# Reading an Antibody Interface on Dihydroneopterin Aldolase

A negatively charged glutamate, with a histidine right beside it on the same helix, is the most distinctive feature of this site. The target is dihydroneopterin aldolase from Gammaproteobacteria, an enzyme of folate synthesis, and the binder is an antibody Fv with a heavy chain (HC) and a light chain (LC). Every structure and every binding outcome here comes from computation; nothing has been measured in a laboratory.

Target sequence: MAEPRSYHCGSAKMAHDGTPGGEPVNNAGRITVSRLEIDTIVGAYARERKVLQTIYLDLDIDYDFGPPAASDDLTAAVDYHHLSNQLTRYIQDQQFELLETLTVSSSAFLLEHYPSIRGLTITVHKPSALGSAEQVSASFSQSAT

Starting design: VH: DVQLQESGPSLVKPSQTLSLTCSVTGDSISGRIWSWIRKFPGNRLEYMGYVLGEGFALYNPSLKSRISITRDTSKNQYYLDLNSVTTEDTATYYCANNPLEYWGQGTLVTVSA VL: DIVLTQSPATLSVTPGNSVSLSCRASQSVTEFLHWYQQKSHESPRLLIKYISELNSGIPSRFSGSGSGTDFTLSINSVETEDFGMYFCQQSFFFPKTFGGGTKLEIK

In silico complex, binder last:
Amino acid sequence: MAEPRSYHCGSAKMAHDGTPGGEPVNNAGRITVSRLEIDTIVGAYARERKVLQTIYLDLDIDYDFGPPAASDDLTAAVDYHHLSNQLTRYIQDQQFELLETLTVSSSAFLLEHYPSIRGLTITVHKPSALGSAEQVSASFSQSAT
Amino acid sequence: DVQLQESGPSLVKPSQTLSLTCSVTGDSISGRIWSWIRKFPGNRLEYMGYVLGEGFALYNPSLKSRISITRDTSKNQYYLDLNSVTTEDTATYYCANNPLEYWGQGTLVTVSA
Amino acid sequence: DIVLTQSPATLSVTPGNSVSLSCRASQSVTEFLHWYQQKSHESPRLLIKYISELNSGIPSRFSGSGSGTDFTLSINSVETEDFGMYFCQQSFFFPKTFGGGTKLEIK
Repeated sequence: MAEPRSYHCGSAKMAHDGTPGGEPVNNAGRITVSRLEIDTIVGAYARERKVLQTIYLDLDIDYDFGPPAASDDLTAAVDYHHLSNQLTRYIQDQQFELLETLTVSSSAFLLEHYPSIRGLTITVHKPSALGSAEQVSASFSQSAT
Repeated sequence: DVQLQESGPSLVKPSQTLSLTCSVTGDSISGRIWSWIRKFPGNRLEYMGYVLGEGFALYNPSLKSRISITRDTSKNQYYLDLNSVTTEDTATYYCANNPLEYWGQGTLVTVSA
Repeated sequence: DIVLTQSPATLSVTPGNSVSLSCRASQSVTEFLHWYQQKSHESPRLLIKYISELNSGIPSRFSGSGSGTDFTLSINSVETEDFGMYFCQQSFFFPKTFGGGTKLEIK
């Protein structure tokens, strides 16, 4: 029986966006965090400044899966648990008035502190507090090449 | 290997607009966050704001509507415009990436009559 | 804005001795506290990121500790090249803010 081959693929990369490629390319993968629930002060009206509201975030986090896939080591990956916890604290402590500011500032926060992120989409859903509408949503996408 | 270099005038008269350029080499400015910081006489550092690769910018409220940060990805440059300057705007101005790891050399801008 | 208060304002030390520099935040910045060195006529140099993570190329005599609102930069066996200004900086709240600095000078 032949011995197991030693690890030798330092260029085991998937094609961009998961497409099998003819040449080694950066692996572009996506982690999705769905319906991250955050209780926070948010909104511009006086009544909103004193009452917690529940908002929901959807995150699409694009980054190179090559290193974490090769090593199976969290230190090579975007730690989505740590990321989600820090983002939650960030939003809760900022107490944003506008969804636009919340969404863009949250994107900048994640891109700064998780530098391996190559693309990021954040969608924020704010159910109406006293609504003629079921919810208001804001979405922002940024590619970090 | 990212390098940043500020350029622009070293002397600006009160009420004019201070305009600076940051030239970035060794990486594309697209998809990254790029900052302006200034250091006043007396060693006080102030974060002025940033621009995202999509062109969105966020500014320190202390500068209100006087500040504009823009970028030109084809030139790999980003810019600071600070309107209606006074002598209190005399400082050394730095461009930097986010998370403020790579800084330009800094350029002293003096505002005087 | 988050105020970062550094103490002492000036610290005189003989090379070879060790020092600690303090930074206190007006409210918790969680782990998003960083340390910079700036020498005369130079740009700031990132030393420590996220409380205790040594930036690439920084000598191991530098270390950081603390949590929440109280942070310390330590320099073991200060060398003559270490003299200059030291700033803490928080990146949890916008705008980012810097401390007032500690001047490390030769005794």

Numbering runs sequentially along each chain shown.

## The site and the starting design

The glutamate is target Glu112, and its neighbor is target His113. In the starting model, LC Lys96 forms a salt bridge with Glu112, and HC Asn98 hydrogen-bonds to it. LC Tyr50 and the backbone of LC Ser91 hydrogen-bond to His113. Around this center, the light chain covers target helices from His82 to Gln94, while CDR-H2 of the heavy chain reaches Ala108 and the strand residues Phe140 and Gln142.

## The histidine contact and the strand edge

The first mutant carries Y50L in LC. Its predicted affinity is far lower, so the starting design remains the working design. Tyr50, in CDR-L2, hydrogen-bonds to target His113 and packs against it, whereas the model finds no reliable placement for the leucine. Leucine cannot hydrogen-bond through its side chain, but the contacts alone do not explain so large a drop.

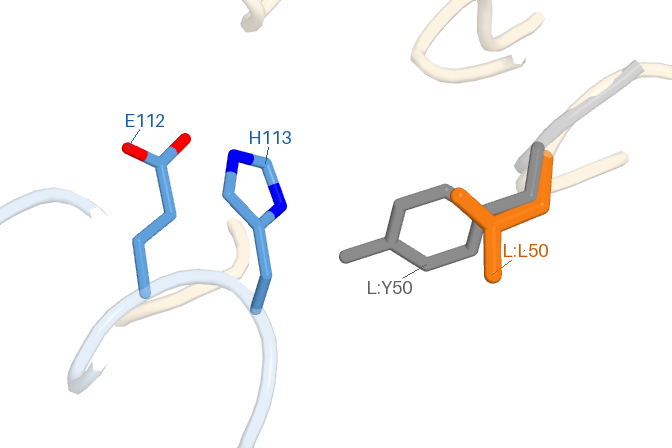
LC Y50L near target Glu112 and His113, with the old side chain in gray, the new one in orange and the target's residues in blue. These views use one predicted model apiece and draw its polar contacts as dashes; only those that persist from model to model count as bonds in the text.

Next comes G55V in HC, and predicted affinity is essentially unchanged. The working design stays as it is. Position 55, in CDR-H2, has no steady target contact with either residue. Nearby, HC Leu52 trades its packing on target Phe140 for packing on Gln142. A side chain that does not engage the target plausibly has little to add.

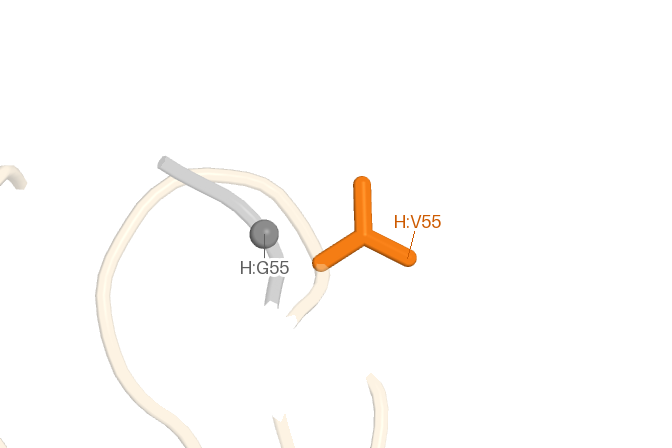
HC G55V, with no target residue close enough to be drawn.

The following mutant pairs G31D in HC with F32N in LC. Predicted affinity is far lower, and neither replacement is kept. HC Gly31, in CDR-H1, only grazes target Gln142, Ser143 and Ala144. LC Phe32, in CDR-L1, packs on Gln86, Phe109 and His113. The mutant has no trustworthy modelled pose. Asparagine is small and polar, so it probably cannot replace the aromatic ring, but the pair does not show how much each replacement costs.

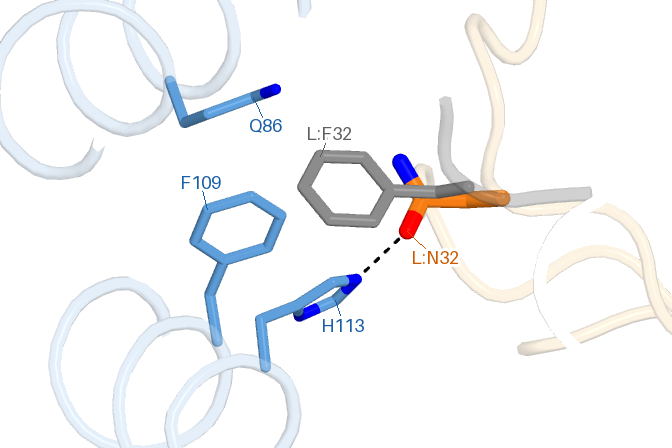
LC F32N beside target Gln86, Phe109 and His113.

## The central pair and its flanks

Another double mutant combines N98Q in HC with S91A in LC. Predicted affinity is higher, and it becomes the working design. In CDR-H3, Gln98 keeps both the hydrogen bond to target Glu112 and the packing on it. In CDR-L3, residue 91 still hydrogen-bonds to His113 through its backbone, which a change of side chain can leave intact. The listed contacts are the same as before, so they neither explain the gain nor assign it to one replacement.

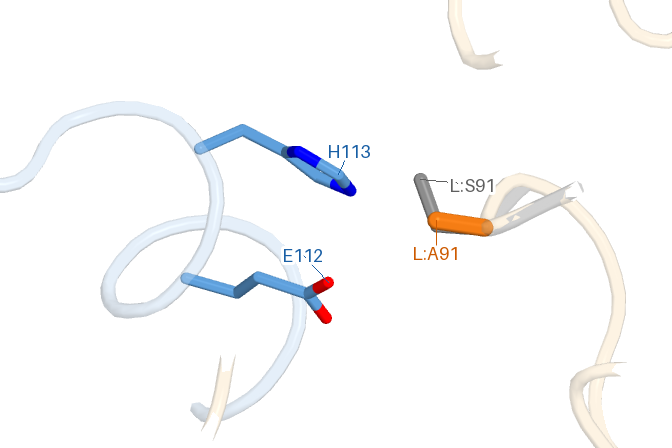
LC S91A near target Glu112 and His113.

G53S in HC and E31H in LC are then tried together. The result is a far lower predicted affinity, and the working design is retained. HC Gly53, in CDR-H2, merely skims target Gln142, while LC Glu31, in CDR-L1, hydrogen-bonds to His82. The model gives no dependable pose for the mutant. Histidine lacks glutamate's negative charge, which may matter opposite His82, but the two replacements cannot be separated.

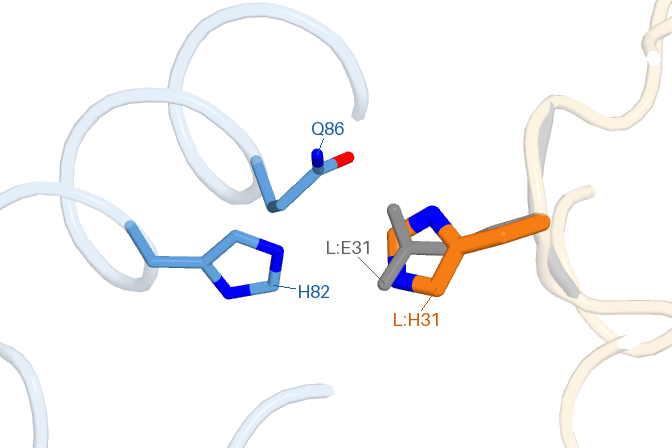
LC E31H laid onto the earlier design's pose, near target His82 and Gln86.

The next pair is L52E in HC with Y50N in LC. Predicted affinity is again far lower, and the working design does not change. HC Leu52, in CDR-H2, packs on target Phe140 and Gln142; LC Tyr50 holds its contacts with His113. Neither new side chain can be placed with confidence. A charged glutamate is likely a poor match for the ring of Phe140, though the asparagine may share the blame.

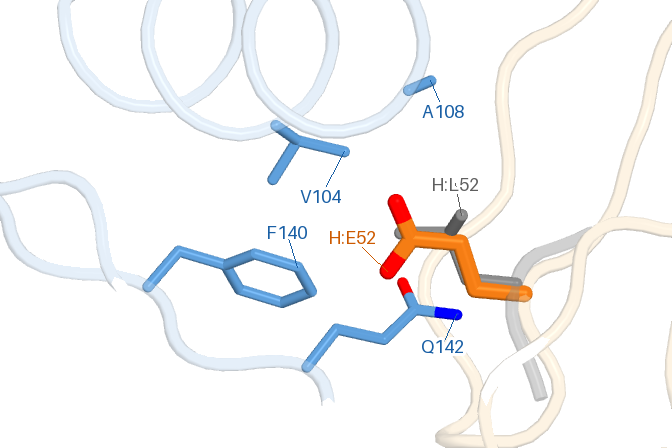
HC L52E laid onto the earlier design's pose, near target Val104, Ala108, Phe140 and Gln142.

Y50V in LC tests the same light-chain position alone. Predicted affinity stays about level, so the working design keeps its tyrosine. Valine has no steady target contact, and both the hydrogen bond to His113 and the packing on it disappear. These contacts therefore seem dispensable in the model, and their loss is not enough to explain the result for leucine.

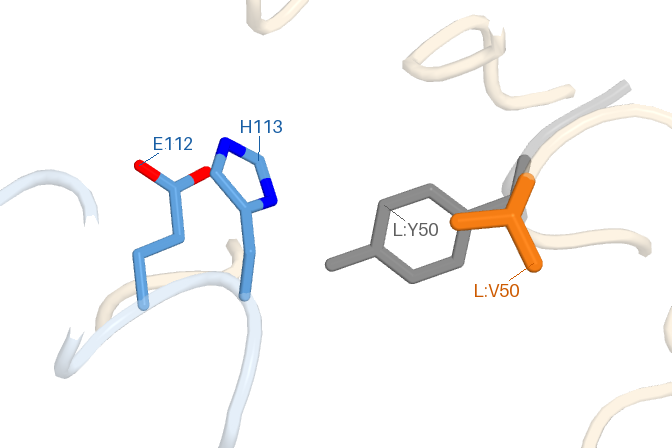
LC Y50V near target Glu112 and His113.

## CDR-H2 and CDR-L1 on the helices

The replacement L58I in HC gives a higher predicted affinity, and this mutant becomes the working design. Leu58, in CDR-H2, makes only slight contact with target Thr101 and Ser105. Ile58 packs on Val104 and Ser105 instead. In the light chain, the backbone hydrogen bond to Gln94 passes from Phe92 to Phe94. Leucine and isoleucine are equally greasy and similar in size, so the difference in shape may be what improves the packing.

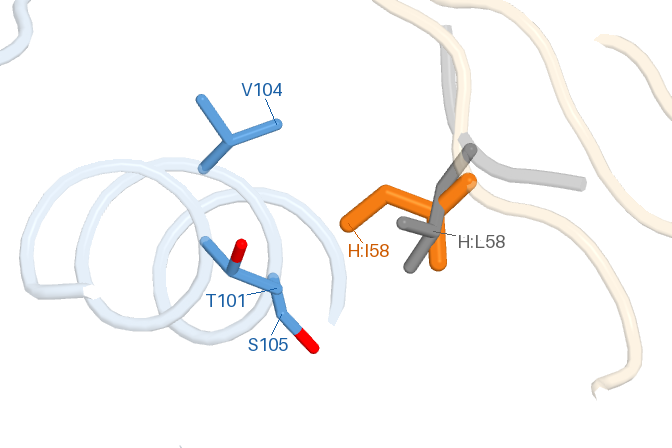
HC L58I near target Thr101, Val104 and Ser105.

A light-chain pair, E31D and F32A, comes next. Predicted affinity is far lower, and the working design stands. Before the change, Glu31 hydrogen-bonds to target His82 and Gln86, and Phe32 packs on Gln86, Phe109 and His113. The mutant's pose is too uncertain to interpret. Alanine removes the whole aromatic ring, a likely cost, while aspartate keeps the charge on a shorter side chain; their separate effects remain unknown.

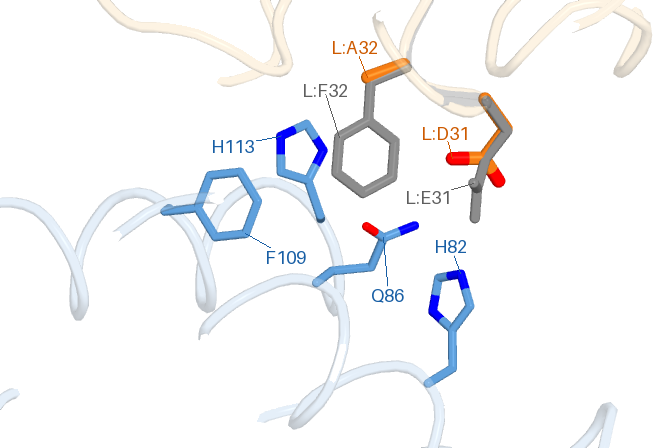
LC E31D and F32A laid onto the earlier design's pose, near target His82, Gln86, Phe109 and His113.

I58N in HC revisits the position facing Val104. Predicted affinity is lower, and isoleucine stays in the working design. Asn58 loses the packing on target Val104 and only brushes Ser105, plausibly because a polar side chain suits valine poorly. Elsewhere, HC Glu54 loses its hydrogen bond to Gln142. The backbone hydrogen bond to Gln94 returns to LC Phe92, and LC Phe93 now packs on Gln94.

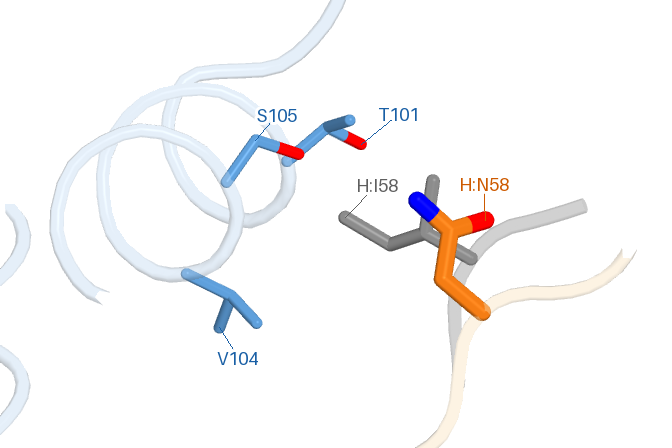
HC I58N near target Thr101, Val104 and Ser105.

## The CDR3 loops and the aromatic in CDR-L1

With F94W in LC, predicted affinity is lower, and the working design is unchanged. Phe94, in CDR-L3, hydrogen-bonds to target Gln94 through its backbone; Trp94 makes only glancing contact there. In the heavy chain, Gln98 loses its hydrogen bond to Glu112, Pro99 its packing on Glu112, and Glu54 its hydrogen bond to Gln142. Ile33 gains packing on Glu112, and Leu52 on Ala108. Tryptophan's greater bulk may disturb the fit.

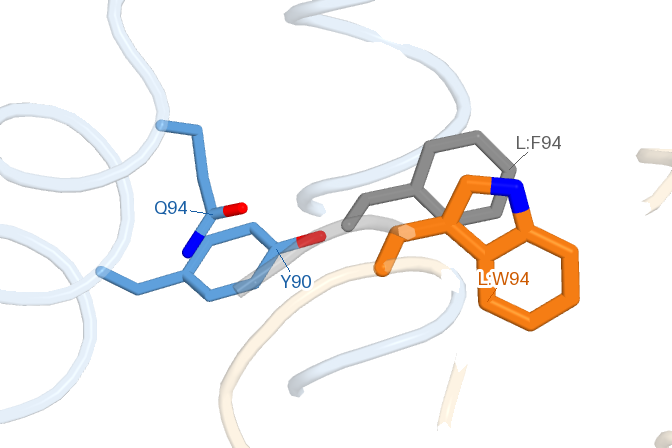
LC F94W near target Tyr90 and Gln94.

Q98N in HC restores the starting residue at this position. Predicted affinity is lower, so glutamine is retained. Asn98 still hydrogen-bonds to target Glu112 and packs on it, but HC Leu52 loses its packing on Gln142 and LC Phe94 its backbone hydrogen bond to Gln94. Asparagine carries the same amide on a shorter side chain, so length may be what counts.

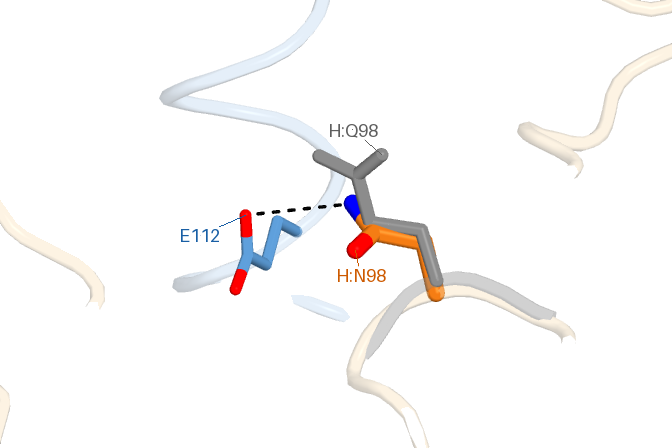
HC Q98N near target Glu112, with the old binder laid onto the new pose.

F32S in LC changes the CDR-L1 aromatic by itself. Predicted affinity is far lower, and phenylalanine stays. Ser32 gains a hydrogen bond to target His113 but gives up packing on Gln86, Phe109 and His113. Tyr50 now hydrogen-bonds to the backbone of Glu112 rather than to His113, while Glu31 and Phe94 lose their hydrogen bonds to Gln86 and Gln94. One new polar contact probably cannot make up for the lost aromatic surface.

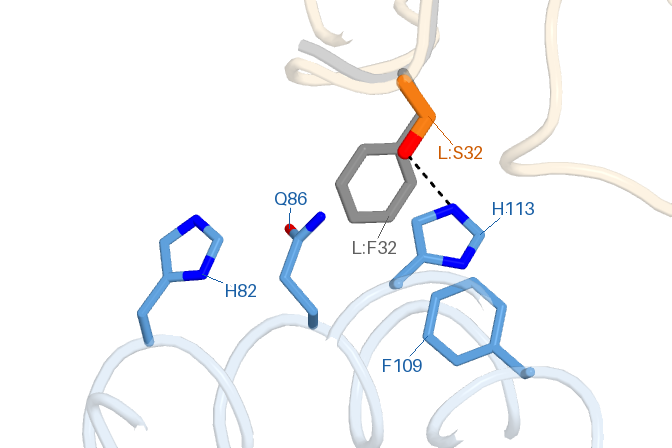
LC F32S near target His82, Gln86, Phe109 and His113.

F93L in LC yields a higher predicted affinity, and the mutant becomes the working design. Phe93, in CDR-L3, packs on target Asp93; Leu93 packs on both Tyr90 and Asp93. HC Leu52 loses its packing on Gln142. The smaller, flexible leucine may simply fit better beside Tyr90.

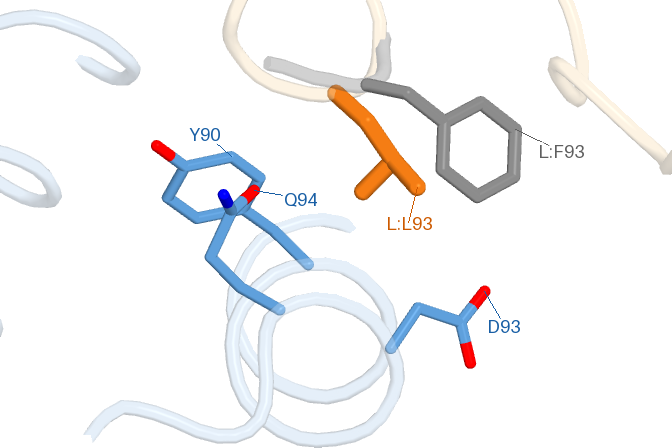
LC F93L near target Tyr90, Asp93 and Gln94.

This last mutant is the best design overall. It carries N98Q and L58I in HC, and S91A and F93L in LC. Its predicted affinity is far higher than that of the starting design, and its modelled interface is confident.

Final design: VH: DVQLQESGPSLVKPSQTLSLTCSVTGDSISGRIWSWIRKFPGNRLEYMGYVLGEGFAIYNPSLKSRISITRDTSKNQYYLDLNSVTTEDTATYYCANQPLEYWGQGTLVTVSA VL: DIVLTQSPATLSVTPGNSVSLSCRASQSVTEFLHWYQQKSHESPRLLIKYISELNSGIPSRFSGSGSGTDFTLSINSVETEDFGMYFCQQAFLFPKTFGGGTKLEIK

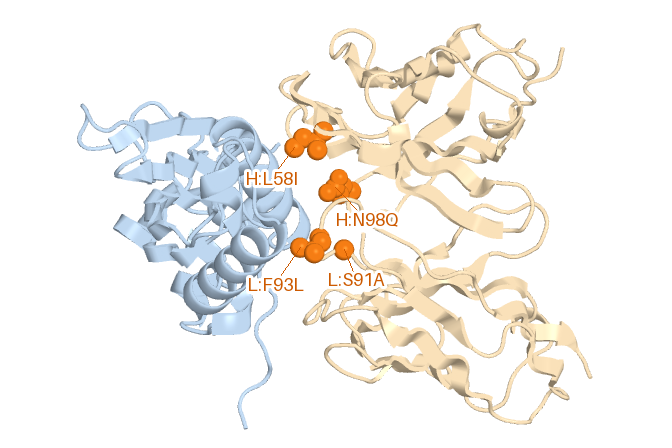
The whole final complex, with the target in pale blue, the binder in pale orange and the side chains that differ from the start as orange spheres.

## What this target wants from a binder

The predictions favor an aromatic side chain at LC 32, against target Gln86, Phe109 and His113. Serine alone is far worse there, and asparagine and alanine also fail, though each in a pair. At HC 58, a greasy side chain that packs on Val104 is favored: isoleucine outranks both leucine and asparagine. Opposite Glu112, HC 98 favors glutamine over the shorter asparagine, while LC Lys96 supplies a matching positive charge that is never tested by replacement.

In CDR-L3, leucine is preferred to phenylalanine at LC 93, and phenylalanine to tryptophan at LC 94. LC 50 is harder to read: valine matches tyrosine, leucine is far worse, and asparagine is tried only in a losing pair. Keeping LC Glu31 and a greasy HC Leu52 looks prudent, but their replacements were never tested alone. Alanine at LC 91 is compatible with the best design, with its own contribution unknown.

Overall, the predictions advise against shrinking the CDR-L1 aromatic, putting a polar residue opposite Val104, or adding bulk at LC 94. They also show that preserving a direct contact does not guarantee preserving predicted affinity.